# Substitutions in a minibinder against a YCII-related domain-containing protein

The target is a YCII-related domain-containing protein from Alphaproteobacteria.

Target sequence: MGVIPEGHTLFVVDIEYVVPFEQIEPVLEPHMAFVKQGYADGHFLCSGPKNPRTGGIVIAIGETLAAIEALMAEDPFVSAGVVKVQITEFAASNRHPVLV

Starting binder sequence: SESDQLRRKVRFLRGAIARMKRQLRKVAKQIKEEGDKKELARLKERQARFKGILRRLQEDLGEAKRQLAEAEEEEAR

Predicted complex (target, then binder):
Amino acid sequence: MGVIPEGHTLFVVDIEYVVPFEQIEPVLEPHMAFVKQGYADGHFLCSGPKNPRTGGIVIAIGETLAAIEALMAEDPFVSAGVVKVQITEFAASNRHPVLV
Amino acid sequence: SESDQLRRKVRFLRGAIARMKRQLRKVAKQIKEEGDKKELARLKERQARFKGILRRLQEDLGEAKRQLAEAEEEEAR
Repeated sequence: MGVIPEGHTLFVVDIEYVVPFEQIEPVLEPHMAFVKQGYADGHFLCSGPKNPRTGGIVIAIGETLAAIEALMAEDPFVSAGVVKVQITEFAASNRHPVLV
Repeated sequence: SESDQLRRKVRFLRGAIARMKRQLRKVAKQIKEEGDKKELARLKERQARFKGILRRLQEDLGEAKRQLAEAEEEEAR
């Protein structure tokens, strides 16, 4: 019913490349497959590259910080060691009506 | 119901714990097979981060179980 289920909060997943893009490129396809599955499973609200493109941002939906950390540990970017990830939980206390 | 939501949360957290334990087994194997000092240090740091995540998941599970017990008691009145 609602986009953000009862008992869930939002998480800013800040992904930073720690290697030159040529080392990122081979992992892009598996990473995008992970992201696609995350949307299909209801874990992600929106995501995209940063500007400037030093990495990406994912807005995730979850019940605890540790659960989102565990989810992101399965990201091929993380498995390959080519990114640094920082996750910040926040309450969607104020949100656009379409997100209700 | 609140207890139904908490039962789903407990089930989800148990799954997350199992998956994190599998990740830790993979990292442990990688550590045993890695000969390069720089990569070994990176793997050990990853292992430490994953152990931290597992510990917090276990704490989350414990809290969810306590909340479930309280919800079940309240709903039984």

All structures and binding outcomes here are computer predictions, not measurements.

## Arg19Ser

Arg19, on the binder's first helix, lies against target Glu74 and forms a salt bridge with it. The thing to know about Arg19Ser is that it weakens the predicted interaction relative to the starting design, our initial reference. The variant has no reliable modelled placement, but serine is short and uncharged, so the lost ion pair is the likely cost.

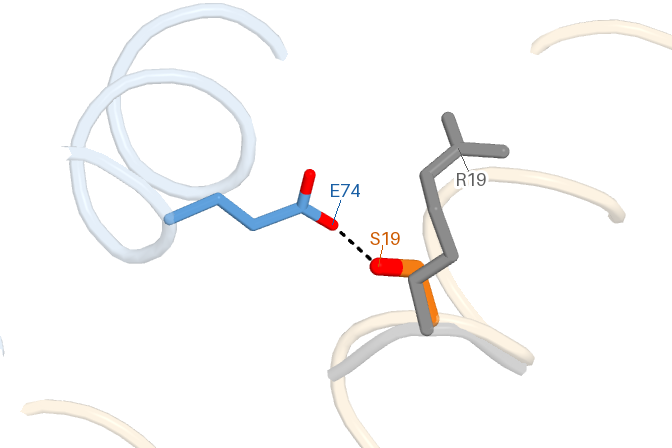
Arg19Ser beside target Glu74, with the old side chain in gray, the new one in orange and target residues in blue. Only one of the repeated predictions is pictured each time, with dashes for its possible hydrogen bonds; the description keeps to bonds found in a majority of the models.

## Leu57His

Leu57, on the binder's second helix, rests on target Ala66 and Ala67. Leu57His is predicted to weaken binding greatly, and the geometry of the complex becomes uncertain. Alanine methyl groups offer a polar imidazole no hydrogen bonds, which may be why leucine suits them better.

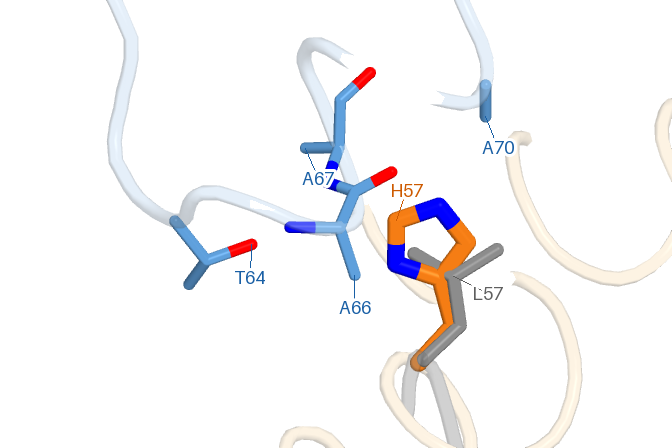
Leu57His, overlaid on the reference pose, with target Thr64, Ala66, Ala67 and Ala70.

## Arg56Phe

Next door, binder Arg56 pairs with the carboxylate of target Glu69. Taken alone, the Arg56Phe variant may well bind far less tightly than the reference, according to the prediction. No dependable pose emerges. Presumably the salt bridge matters, and a nonpolar ring makes a poor neighbour for the acid left behind.

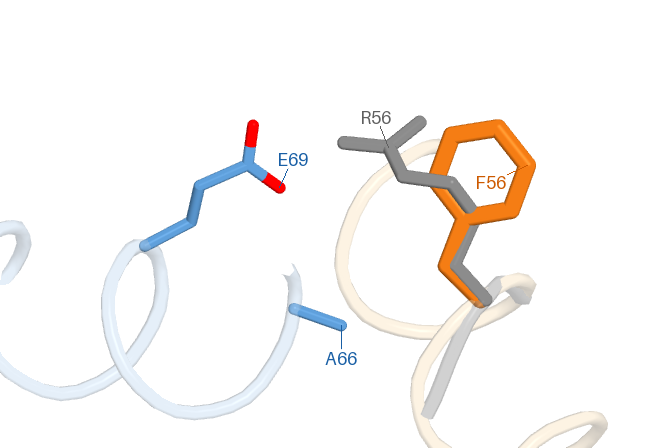
Arg56Phe with target Ala66 and Glu69.

## Lys9Tyr

Lys9, on the binder's first helix, leans against target Glu63. For Lys9Tyr, the computed outcome is a binder likely much looser than the reference. The model cannot place it with confidence, so I can only suggest that a bulky, rigid ring fits badly where a flexible chain used to lie.

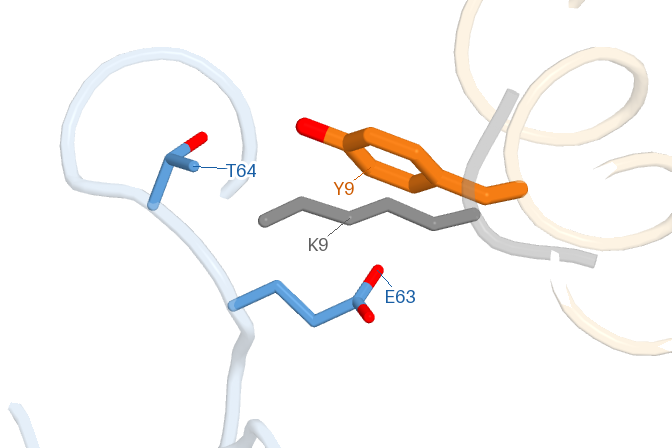
Lys9Tyr with target Glu63 and Thr64.

## Lys9Tyr/Leu57Tyr

Here tyrosines replace both binder Lys9, which touches target Glu63, and binder Leu57, which covers target Ala66 and Ala67. The main point about this pair is that it sharply weakens the predicted interaction. The binding mode is unresolved. Tyr57 may crowd the alanines, but Lys9Tyr is already damaging alone, so we cannot tell what the second ring adds.

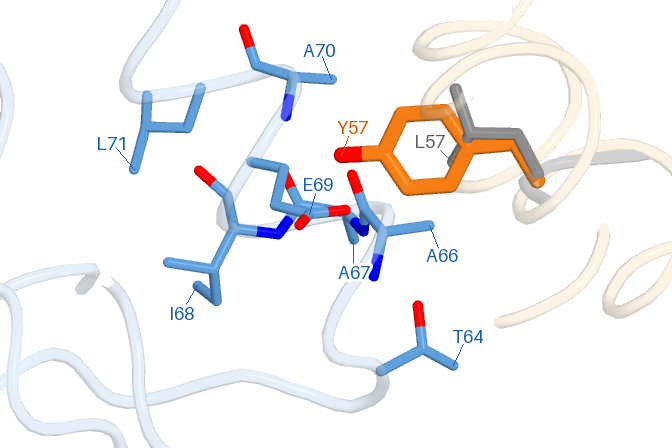
Leu57Tyr, overlaid on the reference pose, with target Thr64 and Ala66 through Leu71.

## Leu57Ile

This substitution swaps binder Leu57, over target Ala66 and Ala67, for its isomer. Leu57Ile greatly weakens predicted binding and leaves no trustworthy pose. Size and hydrophobicity hardly change, which points to shape: isoleucine branches closer to the backbone and may not spread across the alanines as leucine does.

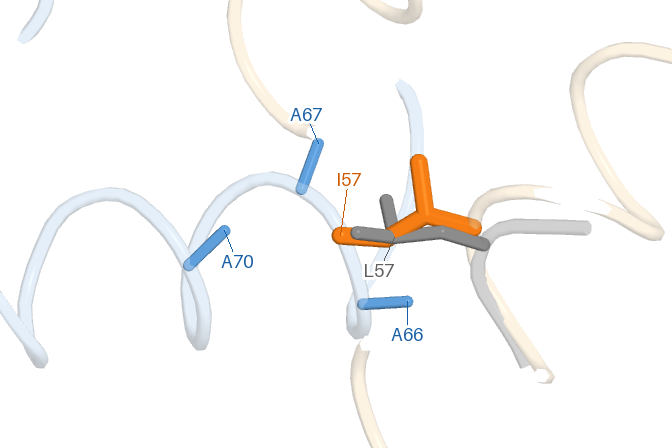
Leu57Ile with target Ala66, Ala67 and Ala70.

## Arg46Tyr/Arg56Tyr

On the binder's second helix, Arg46 hydrogen-bonds to the backbone of target Ser79, and Arg56 bridges to target Glu69. With both changed to tyrosine, the model suggests the variant may well bind much less tightly than the reference. Its contacts cannot be read reliably. Losing the Glu69 pairing is a plausible cause, given Arg56Phe, although neither tyrosine is tested separately.

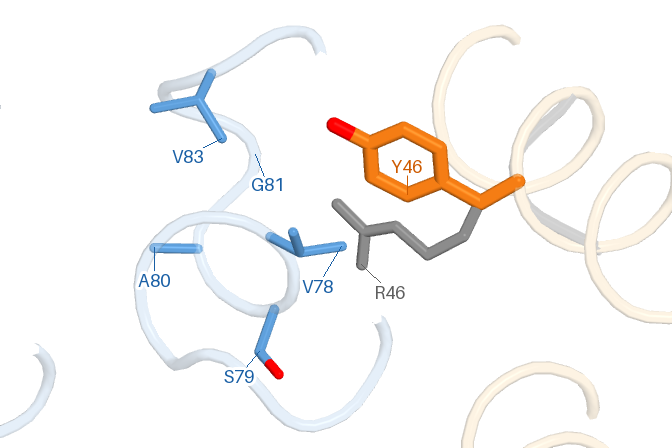
Arg46Tyr, overlaid on the reference pose, with target Val78 through Gly81 and Val83.

## Gln23Leu/Arg46Met

Gln23, on the binder's first helix, only grazes target Ala73 and Glu74, while binder Arg46 holds the backbone of target Ser79. For Gln23Leu/Arg46Met, the predicted outcome is a binder likely much tighter than the reference. Both substitutions are carried forward as the new reference.

Leu23 settles onto target Ala73, whereas Met46 just brushes target Val78 and Ser79. Binder Arg42 takes over the backbone hydrogen bond to Ser79 and lies against target Gly81, and binder Phe50 now reaches target Val78. The gain probably reflects better nonpolar packing with the hydrogen bond preserved, but this variant cannot apportion it between the substitutions.

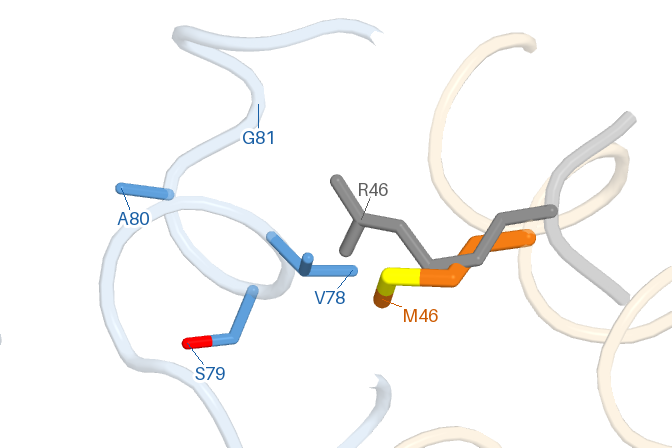
Arg46Met with target Val78, Ser79, Ala80 and Gly81.

## Lys9Leu/Phe12Glu

In this reference, binder Lys9 contacts target Glu63, and binder Phe12, a helical turn away, contacts target Ala67. What matters about Lys9Leu/Phe12Glu is that it leaves the predicted interaction about where it was, so the reference stands. Leu9 keeps the contact with Glu63, while Glu12 brings a like charge close to that same acid. Neither the lysine's charge nor the phenyl ring seems essential, though opposing effects could be cancelling.

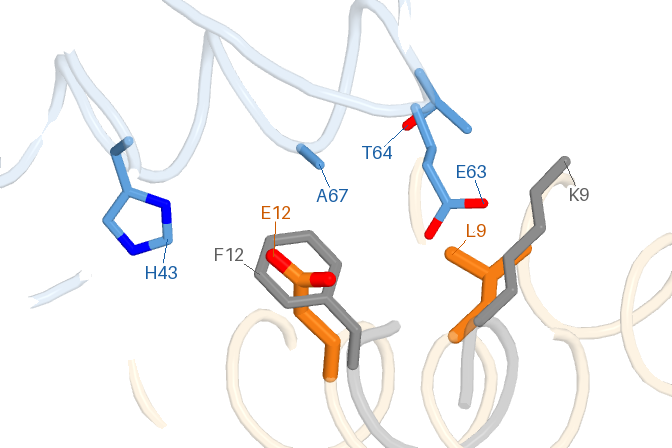
Lys9Leu and Phe12Glu with target His43, Glu63, Thr64 and Ala67.

## Leu23Phe/Leu57Lys

Both binder leucines sit on target alanines, Leu23 on Ala73 and Leu57 on Ala66 and Ala67. Leu23Phe/Leu57Lys is expected to weaken binding severely. The model finds no convincing arrangement for the complex. Burying a charge at position 57 is probably costly, and a ring at 23 may be too large; either could be responsible.

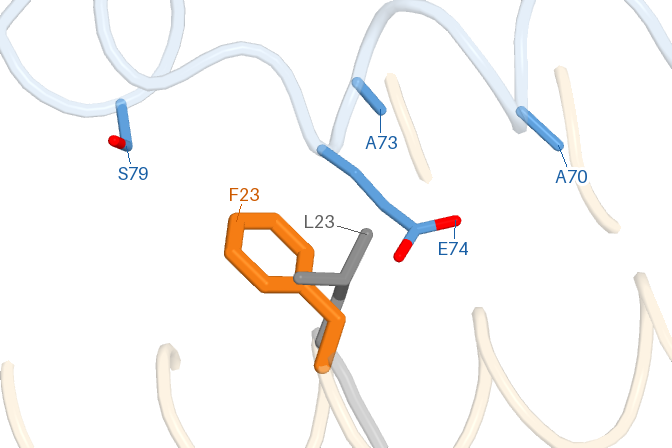
Leu23Phe, overlaid on the reference pose, with target Ala70, Ala73, Glu74 and Ser79.

## Gln5Ala/Leu23Ala

Alanine replaces binder Gln5, which touches target Glu6, and binder Leu23, which covers target Ala73. Taken as a pair, these substitutions may well leave predicted binding far weaker than in the reference.

Ala5 makes no steady contact, and Ala23 scarcely reaches Ala73. Elsewhere, binder Phe50 and Ile53 lose target Val78 and Ala70 respectively, and binder Asp60 loses its hydrogen bond to target Thr64. New packing of binder Ala16 on target Ala67, and of binder Arg19 on target Leu71 and Glu74, apparently fails to compensate. I suspect the shorter side chains let the helices settle differently.

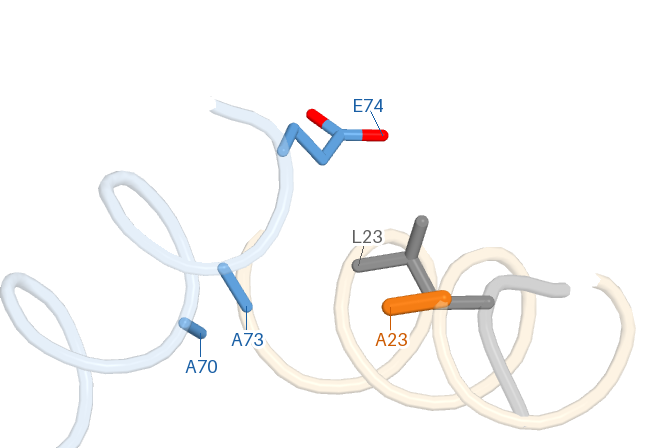
Leu23Ala with target Ala70, Ala73 and Glu74.

## Arg56Glu

This substitution reverses the charge of binder Arg56, the salt-bridge partner of target Glu69. The modelled result for Arg56Glu is a binder likely looser than the reference. Glu56 makes only glancing contact with target Ala66, and the bridge is gone. Together with the aromatic replacements, this suggests that the position needs its positive charge.

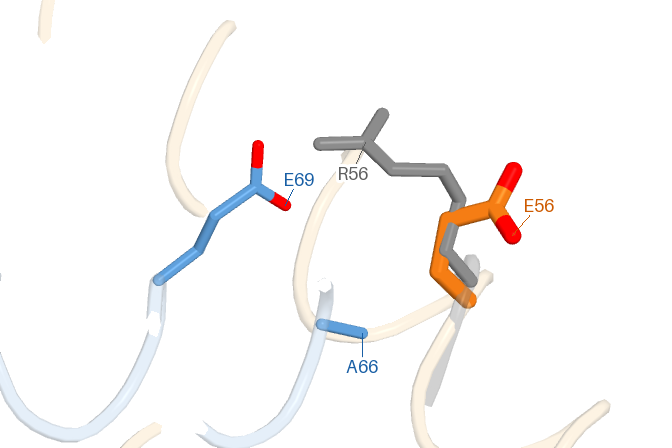
Arg56Glu with target Ala66 and Glu69.

## Gln5Tyr/Leu23Tyr

Binder Gln5, against target Glu6, and binder Leu23, against target Ala73, both become tyrosine. The thing to know about this variant is that it greatly weakens the computed interaction. There is no credible pose to inspect. An aromatic ring may overfill position 23, although here, as with Phe23, a second substitution clouds the interpretation.

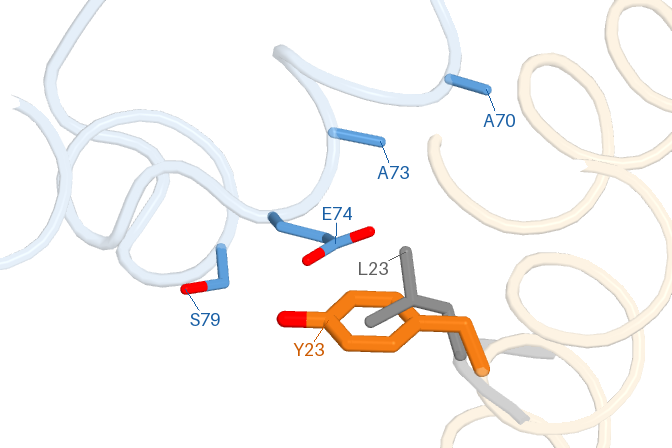
Leu23Tyr with target Ala70, Ala73, Glu74 and Ser79.

## Gln5Arg

Gln5 lies near the start of the binder's first helix, touching Glu6 in a target loop. Gln5Arg improves predicted binding and joins the reference. Arg5 stretches along target Glu6 and Gly7 and forms a salt bridge with target Glu63. A long cationic side chain seems to suit this acidic corner, even though binder Glu2 now sits near the like charge of Glu6.

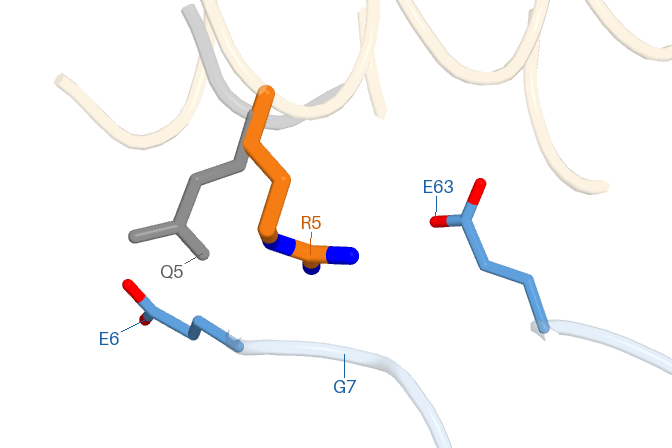
Gln5Arg with target Glu6, Gly7 and Glu63.

## Phe12Asn

With Arg5 in place, binder Phe12 rests against target His43. Taken alone, Phe12Asn may well give tighter binding than the reference in the model, and it is carried forward. Asn12 hydrogen-bonds to target Glu63. A neutral amide can donate to that carboxylate without the repulsion expected of the earlier Glu12, which probably outweighs the lost ring contact.

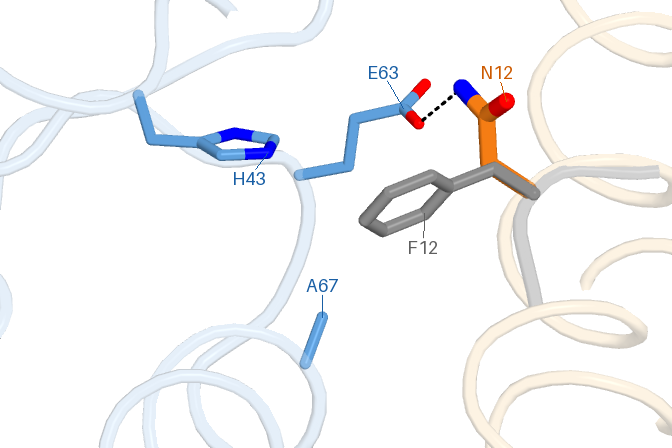
Phe12Asn with target His43, Glu63 and Ala67.

## Arg42Glu

Binder Arg42 donates a hydrogen bond to the backbone of target Ser79 and lies against target Gly81. For Arg42Glu, the prediction is a binder likely looser than the reference. Glu42 has no persistent contact with the target, although binder Met46 now presses on Ser79. A carboxylate cannot donate to a backbone carbonyl, and the extra packing seems too little to make up for that.

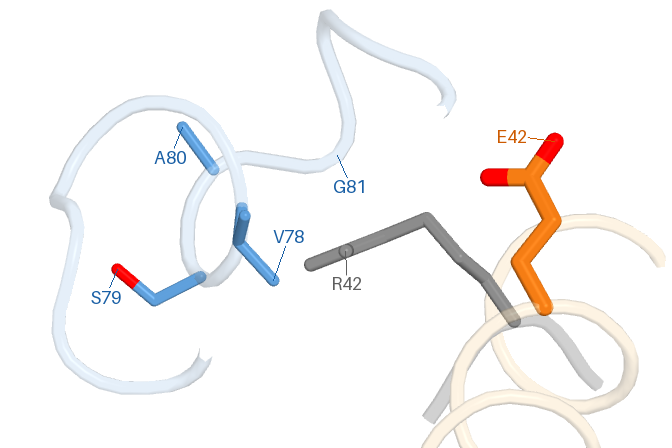
Arg42Glu with target Val78, Ser79, Ala80 and Gly81.

## Ile53Met

Ile53, on the binder's second helix, sits against target Glu69 and Ala70. The main point about Ile53Met is that it weakens the predicted interaction by a wide margin. The complex is too uncertain to assign contacts. Methionine is also nonpolar, but its longer, more flexible chain may fit poorly where compact isoleucine lets the helices meet closely.

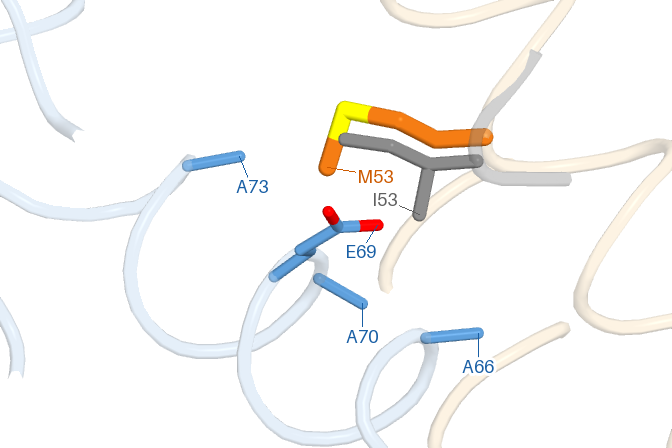
Ile53Met with target Ala66, Glu69, Ala70 and Ala73.

## Lys51Ala/Ala76Asn

Neither Lys51 nor Ala76, both on the binder's second helix, makes steady contact with the target. Lys51Ala/Ala76Asn has essentially no effect on predicted binding and is not kept. The new side chains do not engage the target either, consistent with both positions lying outside the interface.

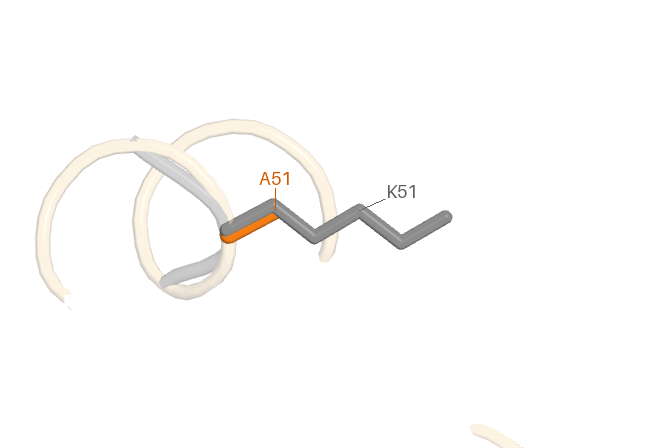
Lys51Ala, with no target residue near enough to draw.

## Leu57Ile in the updated reference

Binder Leu57 still covers target Ala66 and Ala67, now in a design carrying Arg5, Asn12, Leu23 and Met46. On its own, Leu57Ile may well make computed binding far weaker than in this reference. Ile57 keeps Ala66 but loses Ala67, while binder Arg19 gains packing on target Ala70 and Glu74, and binder Met20 on target Ala73. Those additions apparently cannot replace leucine's fit, supporting the idea that branching matters here.

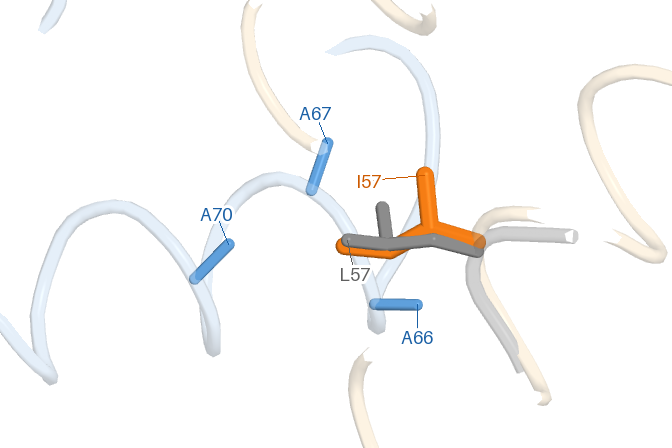
Leu57Ile with target Ala66, Ala67 and Ala70.

## The resulting design

The best design overall is Gln5Arg/Phe12Asn/Gln23Leu/Arg46Met. It is predicted to bind far better than the starting design, and its interface is modelled with confidence.

Final binder sequence: SESDRLRRKVRNLRGAIARMKRLLRKVAKQIKEEGDKKELARLKEMQARFKGILRRLQEDLGEAKRQLAEAEEEEAR

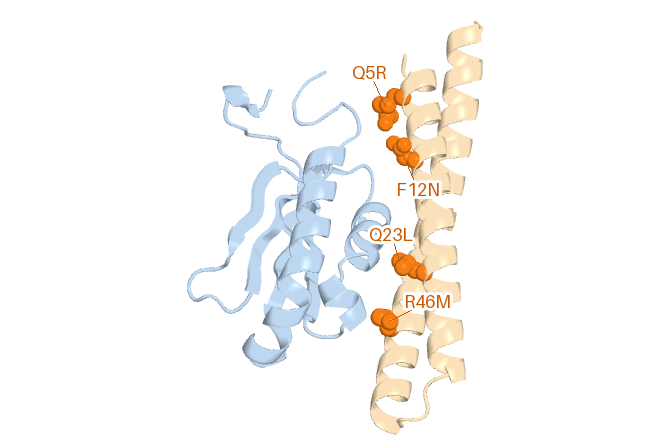
The whole final complex, with the target in pale blue, the binder in pale orange and side chains that differ from the start as orange spheres.

## What this target wants from a binder

The predictions favor a closely fitted nonpolar core over the target's alanine-rich helix. Binder Leu57 covers target Ala66 and Ala67, binder Ile53 and Met20 meet target Ala70, and binder Leu23 and Phe50 meet target Ala73, with Phe50 extending to target Val78. Shape seems to count as much as hydrophobicity, since even Leu57Ile and Ile53Met carry large predicted penalties. Leucine is also favored at position 23, although every comparison there involves a second substitution.

Around that core, the predictions favor positive charges and hydrogen-bond donors. Binder Arg19 and Arg56 pair with target Glu74 and Glu69 respectively, binder Arg42 reaches the backbone of target Ser79, and binder Asn12 bonds to target Glu63. Binder Arg5 lies along target Glu6 and Gly7, though its bridge to Glu63 is absent from the final model. Binder Asp60 adds a hydrogen bond to target Thr64 but, like Met20 and Phe50, is never varied.

The changes to avoid, on these predictions, are acids at binder positions 42 and 56, serine at 19, aromatic rings at 9 and 56, and polar or differently branched residues at 57. Alanine and aromatics at 23 are probably unfavorable too. Positions 51 and 76, away from the interface, appear to tolerate substitution.